Researcher: The surface this antibody Fv covers is a largely nonpolar patch of helices and adjoining loops, edged with charged residues, on an ImmA/IrrE family metallo-endopeptidase from Sporomusaceae.

The target sequence is: MNIPLRIRNLIKRHDTNDPYKIAKELGITVLAVELPERTYGIFKRVLGRKYVLVNDSLPEGIQRFIVAHELGHFLMHPGYSYYRMENRGYYASTKKEEEADQFALLLLKNNM

The starting binder is: VH: QVQLVQSGSELKKPGASVRISCKASGYTFTDYMINWVRQAPGQGLEWMGWIKAKTGKPTYAQAFTGRFVFSLDTSVNTAYLQINSLEAGDTAVYYCAREGGRDNPDPSYWGQGTLVTVSS VL: QSALTQPPSASGSPGQSVTISCTGTSSNRGRILIFSWYQQHPGSAPKLIIYEVFNRPSGVPDRFSGSKSGNTASLTVSGLQAEDEADYYCSSLVSIKAYVFGGGTKLTVL

Computed backbone of the complex, before any changes:
Amino acid sequence: MNIPLRIRNLIKRHDTNDPYKIAKELGITVLAVELPERTYGIFKRVLGRKYVLVNDSLPEGIQRFIVAHELGHFLMHPGYSYYRMENRGYYASTKKEEEADQFALLLLKNNM
Amino acid sequence: QVQLVQSGSELKKPGASVRISCKASGYTFTDYMINWVRQAPGQGLEWMGWIKAKTGKPTYAQAFTGRFVFSLDTSVNTAYLQINSLEAGDTAVYYCAREGGRDNPDPSYWGQGTLVTVSS
Amino acid sequence: QSALTQPPSASGSPGQSVTISCTGTSSNRGRILIFSWYQQHPGSAPKLIIYEVFNRPSGVPDRFSGSKSGNTASLTVSGLQAEDEADYYCSSLVSIKAYVFGGGTKLTVL
Repeated sequence: MNIPLRIRNLIKRHDTNDPYKIAKELGITVLAVELPERTYGIFKRVLGRKYVLVNDSLPEGIQRFIVAHELGHFLMHPGYSYYRMENRGYYASTKKEEEADQFALLLLKNNM
Repeated sequence: QVQLVQSGSELKKPGASVRISCKASGYTFTDYMINWVRQAPGQGLEWMGWIKAKTGKPTYAQAFTGRFVFSLDTSVNTAYLQINSLEAGDTAVYYCAREGGRDNPDPSYWGQGTLVTVSS
Repeated sequence: QSALTQPPSASGSPGQSVTISCTGTSSNRGRILIFSWYQQHPGSAPKLIIYEVFNRPSGVPDRFSGSKSGNTASLTVSGLQAEDEADYYCSSLVSIKAYVFGGGTKLTVL
């Protein structure tokens, strides 16, 4: 997967690297809410609506990174968020999580 | 221009309490979190926790959940660190530091530090 | 607080490049997501020089660069200057209650 190319194309398409603006344009509602201490964020579908929930105990800059990370899963890993919810977190794909981390780091990199 | 100015050095005996102030200027105080960081003489940096200025809700690192109290006075744009029941091991420089903001989550704007010396 | 391991020292001559490593050794099940780097001269507060692995705050020269591979971050100082002689700390959020600094690396300019 060529994540740098996907990031360049995504920024060009949306005319921004702001994950909150990109989420809005993709029809994803982002909410800062109370979550369990070990949970940074989660993507979920509720009645056909798309949500990214971020832990409101995190600094806003970390919340921004988590939104970018979950956007990475949404765009690169179709069905993965459902798989994670179905398995109650018993198994997470290390490769998919690293790809979403790389996606987020590159989306938020100032000199790209 | 963001500036954090801390209160002066303190010399205390074991068992006393101290309160360090951190007065902020150059930004909207309630928009950003304030971190507290300790550095014992000749040692590394140790994160103590942060406080949300909007809500006054503190988060403490596990090692600092007892004798250390973060608080705020938003009317004078000031954060406080209180250390109760001082021990000799509390001798350190204590820094306050504001997060960089929405694009920069790390402690980015630092106070000058406050030396607290605890000796018998 | 040994969740982030750094070498205790590093050195280089003026004009050379030096790389300082920072390896996550946390017992948490999660990955180390974001690494940052601080520079501290004696008697001064730390200064943030790299955040979110790659990004330089305004005013930080581009000869400071960051990278990451797995749970290891690297700070590279190129074109080494005498003023770069300082202590360097990496940092990361390893859990909601555990923002952690590495043990520090003393960089000597020979």

Modeller: All structures and binding effects discussed here are computed predictions, not experimental findings. H: and L: mark the binder's heavy and light chains, and unprefixed residues are the target's. Numbering is sequential along each chain.

Researcher: L:L33, in CDR-L1, rests against F65. Would you expect L:L33->M to loosen the binder's hold?

Modeller: No, the predicted hold tightens, and this mutant becomes the running best. Methionine keeps F65 and also reaches Y40, I66 and D101. Its flexible chain may fit here more easily than branched leucine.

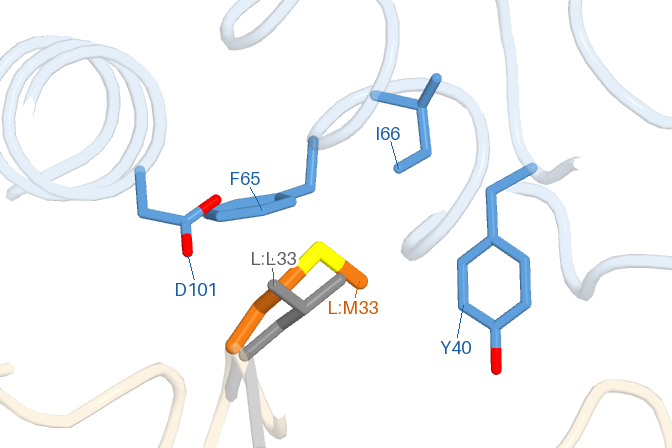
L:L33->M, with the old side chain gray, the new one orange, and target residues Y40, F65, I66 and D101 blue. Only one of the repeated predictions is pictured each time, with dashes for its possible hydrogen bonds; the discussion ignores those that don't recur across predictions.

Researcher: L:N55, in CDR-L2, hydrogen-bonds to the backbone of L108 and N110 and touches K109 and N110. Could L:N55->L boost binding?

Modeller: No, predicted binding falls sharply, so asparagine stays. Leucine retains only K109. Its side chain cannot form hydrogen bonds, which probably matters beside this exposed backbone.

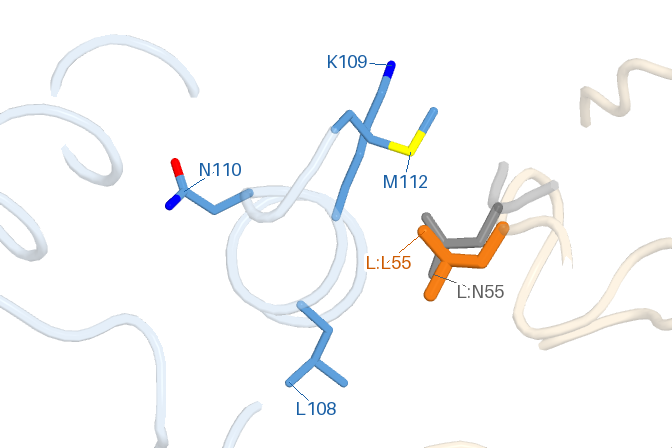
L:N55->L beside L108, K109 and N110.

Researcher: Its neighbour L:F54 lies against L105 and K109. Is the binder worse after L:F54->V?

Modeller: Yes, it is predicted to bind far worse, and the change is dropped. Valine loses L105, and L:N55 loses its bond to L108 and its packing against N110, although L:K68 gains a salt bridge to D101. Valine seems too short to replace the ring.

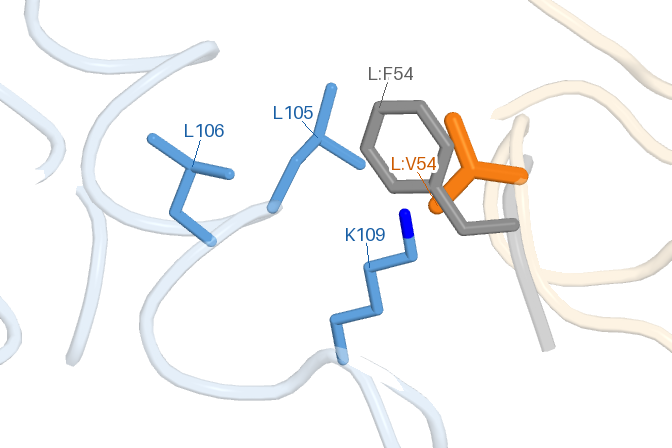
L:F54->V beside L105, L106 and K109.

Researcher: H:M33, in CDR-H1, touches P59. Does H:M33->F leave affinity where it is?

Modeller: No, predicted affinity actually increases, making this the running best. Phenylalanine spans S57, L58 and P59, and L:I96 picks up R38. The broad ring likely covers this target loop more fully.

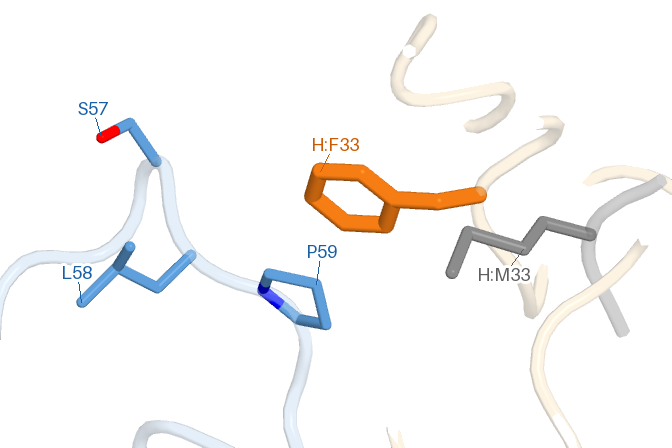
H:M33->F beside S57, L58 and P59.

Researcher: L:I34, in CDR-L1, contacts F65. Would you expect L:I34->L to weaken the grip?

Modeller: No, the modelled grip is about the same, and isoleucine stays. Leucine also meets F65, suggesting that either nonpolar shape serves.

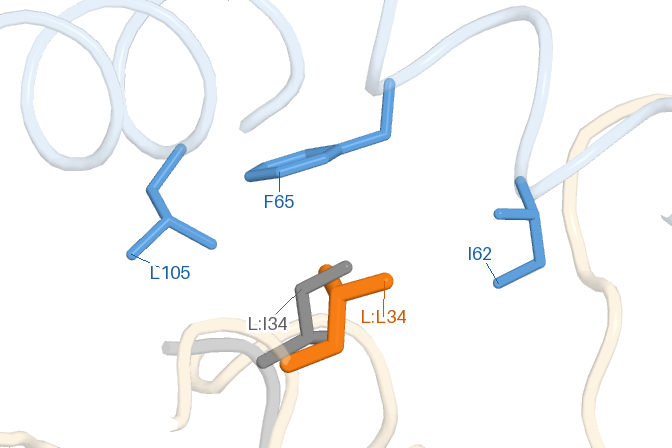
L:I34->L beside I62, F65 and L105.

Researcher: In CDR-L2, L:F54 meets L105 and K109, while L:R56 has no lasting target contact. Could L:F54->E/L:R56->L strengthen binding?

Modeller: No, computed binding is much weaker, and neither is kept. Glutamate forms a salt bridge with K109 but gives up L105, and L:L56 stays out of contact. H:K57 gains a hydrogen bond to S57, while L:N55 loses its bond to L108. Losing the ring is a plausible cause, given the valine result, but the two changes are not separated.

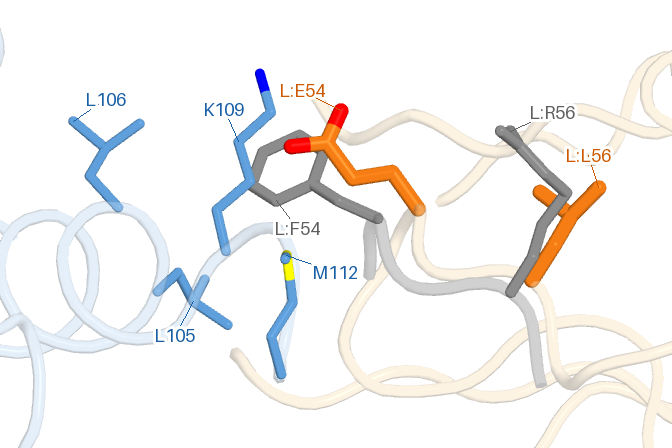
L:F54->E/L:R56->L with L105, L106 and K109.

Researcher: H:F33 covers S57 through P59, and the backbone of L:S95, in CDR-L3, hydrogen-bonds to Y40. Is H:F33->G/L:S95->A worse than the running best?

Modeller: Yes, it is predicted to bind worse and is set aside. Glycine loses the loop contacts, and alanine only grazes Y40. The H:K52 bond to the D56 backbone and the L:K97 contact with E37 also go, though H:P105 gains P59 and L:R31 gains D101. Uncovering the loop probably hurts, but either change could contribute.

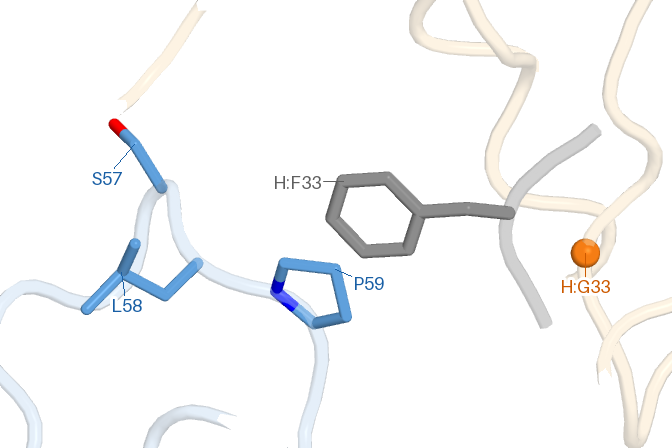
H:F33->G beside S57, L58 and P59.

Researcher: H:N104, in CDR-H3, brushes G61, and L:L93, in CDR-L3, sits against I62. Does H:N104->Q/L:L93->I leave affinity intact?

Modeller: No, predicted affinity drops steeply, so both are discarded. The new residues keep the same partners. H:R102 gains contact with E60 and H:D103 a salt bridge with R64, while L:N55 loses its bond to L108. These contacts do not explain so large a drop.

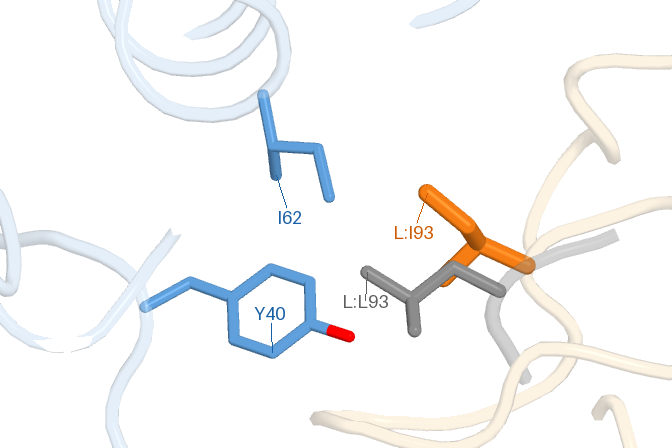
L:L93->I beside Y40 and I62.

Researcher: H:P105, in CDR-H3, lies on G61 and I62, and in the running best L:M33 rests against D101. Would you expect H:P105->A/L:M33->G to loosen the hold?

Modeller: No, the predicted hold tightens, and this becomes the running best. Alanine touches P59 as well as G61 and I62, and the glycine backbone hydrogen-bonds to D101. Elsewhere in CDR-L1, L:N28 bonds to T94, the L:G30 backbone bonds to Y40, and L:I32 meets Y40. Smaller residues may let both loops settle closer, though neither change can be credited alone.

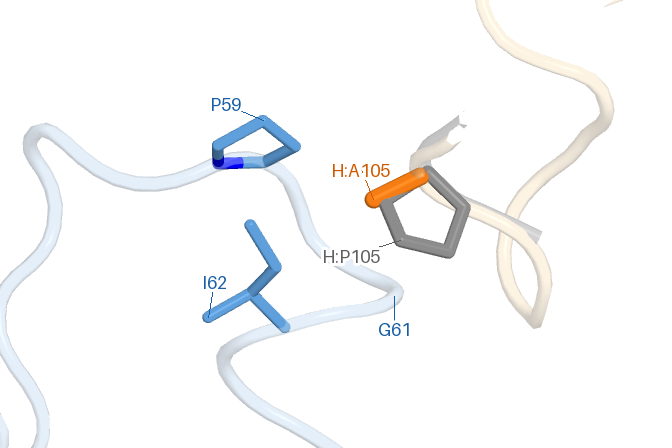
H:P105->A beside P59, G61 and I62.

Researcher: L:F54 now covers L105, L106 and K109. Could L:F54->K improve binding?

Modeller: No, it is expected to reduce binding, so phenylalanine stays. Lysine makes no stable contact, and the L:N28 bond to T94 disappears. A positive charge probably suits neither the leucines nor K109. Like valine and glutamate, it fails to cover L105.

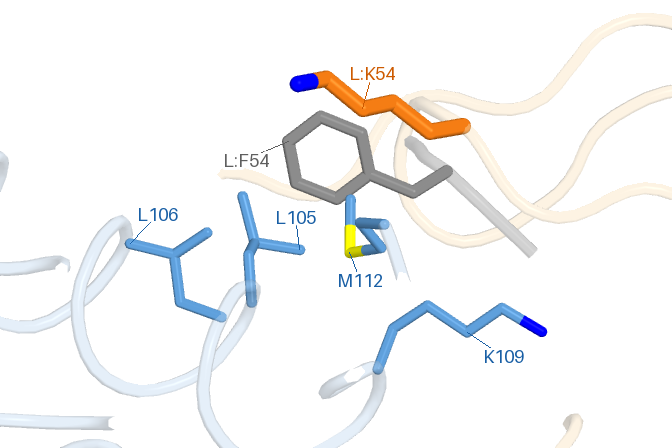
L:F54->K beside L105, L106 and K109.

Researcher: L:R56 only skims N110. Is the binder worse after L:R56->S?

Modeller: No, it is predicted to bind about the same, and the running best stands. Serine's contact with N110 is just as faint, so this side chain likely contributes little.

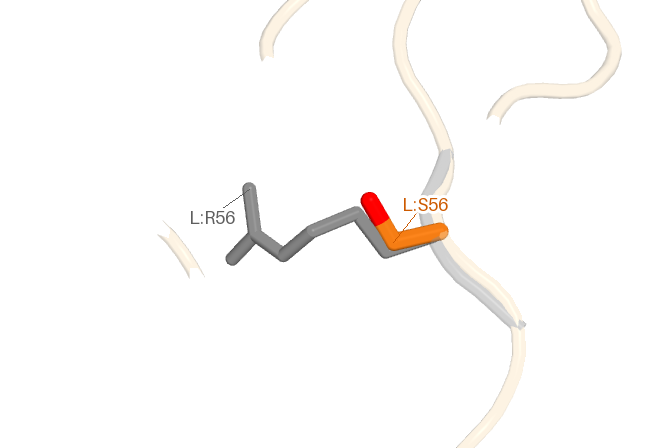
L:R56->S, with no target residue near enough to be drawn.

Researcher: L:E52, in CDR-L2, lightly touches G61, F65, L105 and L108. Does L:E52->M preserve affinity?

Modeller: Yes, computed affinity is essentially intact, but the change is not adopted. Methionine settles against L108, while L:N55 loses its bond to that residue's backbone. The gain and loss may cancel.

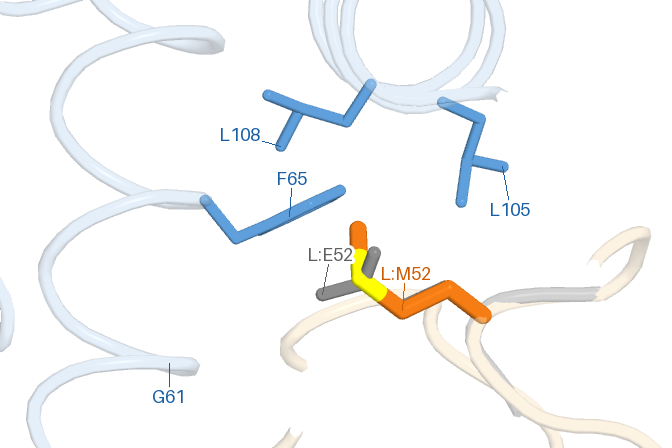
L:E52->M beside G61, F65, L105 and L108.

Researcher: L:I96, in CDR-L3, nestles against R38, T39, Y40 and L58, with a backbone hydrogen bond to Y40. Would you expect L:I96->L to loosen the grip?

Modeller: No, the predicted grip is about level, and isoleucine remains. Leucine keeps those contacts, adding E37 and a bond from its backbone to E86. The additions bring no evident benefit, perhaps because either isomer already covers the site.

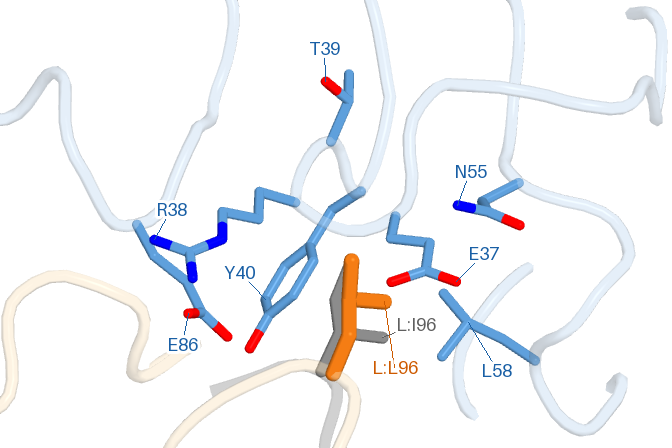
L:I96->L among target residues E37, R38, T39, Y40, L58 and E86.

Researcher: H:A105 sits against P59, G61 and I62. Could H:A105->I boost binding?

Modeller: No, modelled binding is far weaker, so alanine stays. Isoleucine keeps G61 and I62 but loses P59. H:F33 loses S57, and the hydrogen bonds from H:R102 to G61 and L:N55 to L108 go, although H:D103 gains a salt bridge with R64. A bulky, branched side chain at the start of this helix probably pushes the binder out of position.

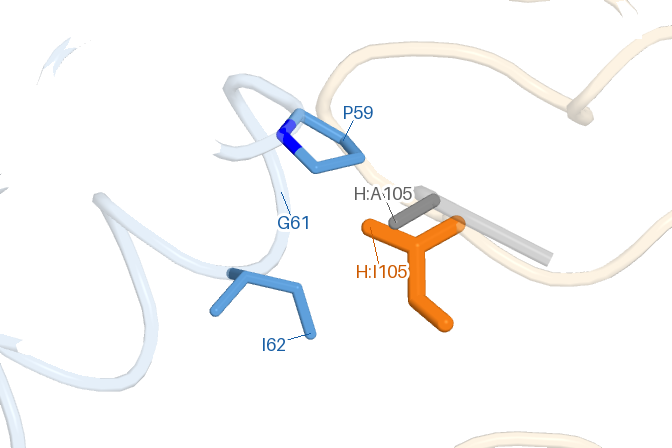
H:A105->I beside P59, G61 and I62.

Researcher: L:R29, in CDR-L1, leans on G89. Is L:R29->N worse than the running best?

Modeller: No, predicted binding is about the same, and arginine is retained. Asparagine just brushes R88, and the bonds from L:N28 to T94 and L:G33 to D101 are lost. That suggests those bonds are not essential.

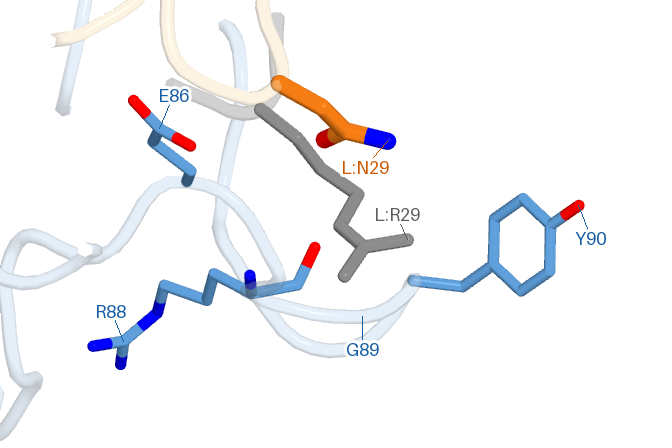
L:R29->N beside E86, R88, G89 and Y90.

Researcher: Which design is best overall?

Modeller: The one carrying H:M33->F/H:P105->A/L:L33->G. It is predicted to bind far better than the start, and its interface is modelled with confidence.

Its sequence is: VH: QVQLVQSGSELKKPGASVRISCKASGYTFTDYFINWVRQAPGQGLEWMGWIKAKTGKPTYAQAFTGRFVFSLDTSVNTAYLQINSLEAGDTAVYYCAREGGRDNADPSYWGQGTLVTVSS VL: QSALTQPPSASGSPGQSVTISCTGTSSNRGRIGIFSWYQQHPGSAPKLIIYEVFNRPSGVPDRFSGSKSGNTASLTVSGLQAEDEADYYCSSLVSIKAYVFGGGTKLTVL

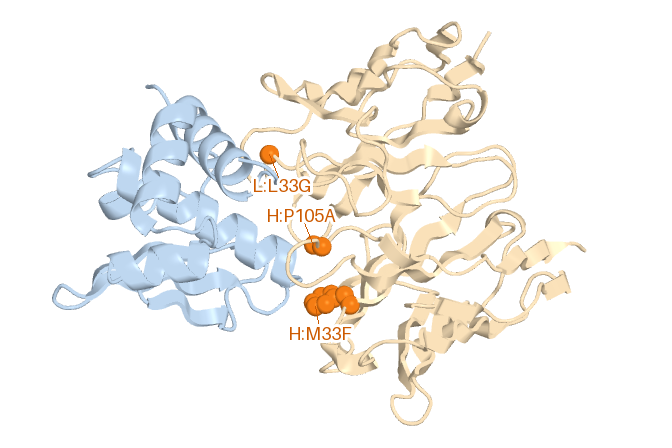
The final complex, with the target pale blue, the binder pale orange, and side chains that differ from the start as orange spheres.

Researcher: What does this target want from a binder?

Modeller: The predictions favor aromatic rings at H:33, over S57 to P59, and at L:54, over L105, with asparagine at L:55 to bond to the target's backbone. They also favor small residues at H:105 and L:33, though alanine and glycine are supported only as a pair. Nonpolar side chains at L:34 and L:96 cover F65 and the Y40 loop, where leucine and isoleucine do about equally well. L:29, L:52 and L:56 tolerate the substitutions tried.

The predictions argue against short or charged residues at L:54, leucine at L:55, and bulk at H:105. New salt bridges do not rescue the mutants that lose close packing, so preserving the fit comes first.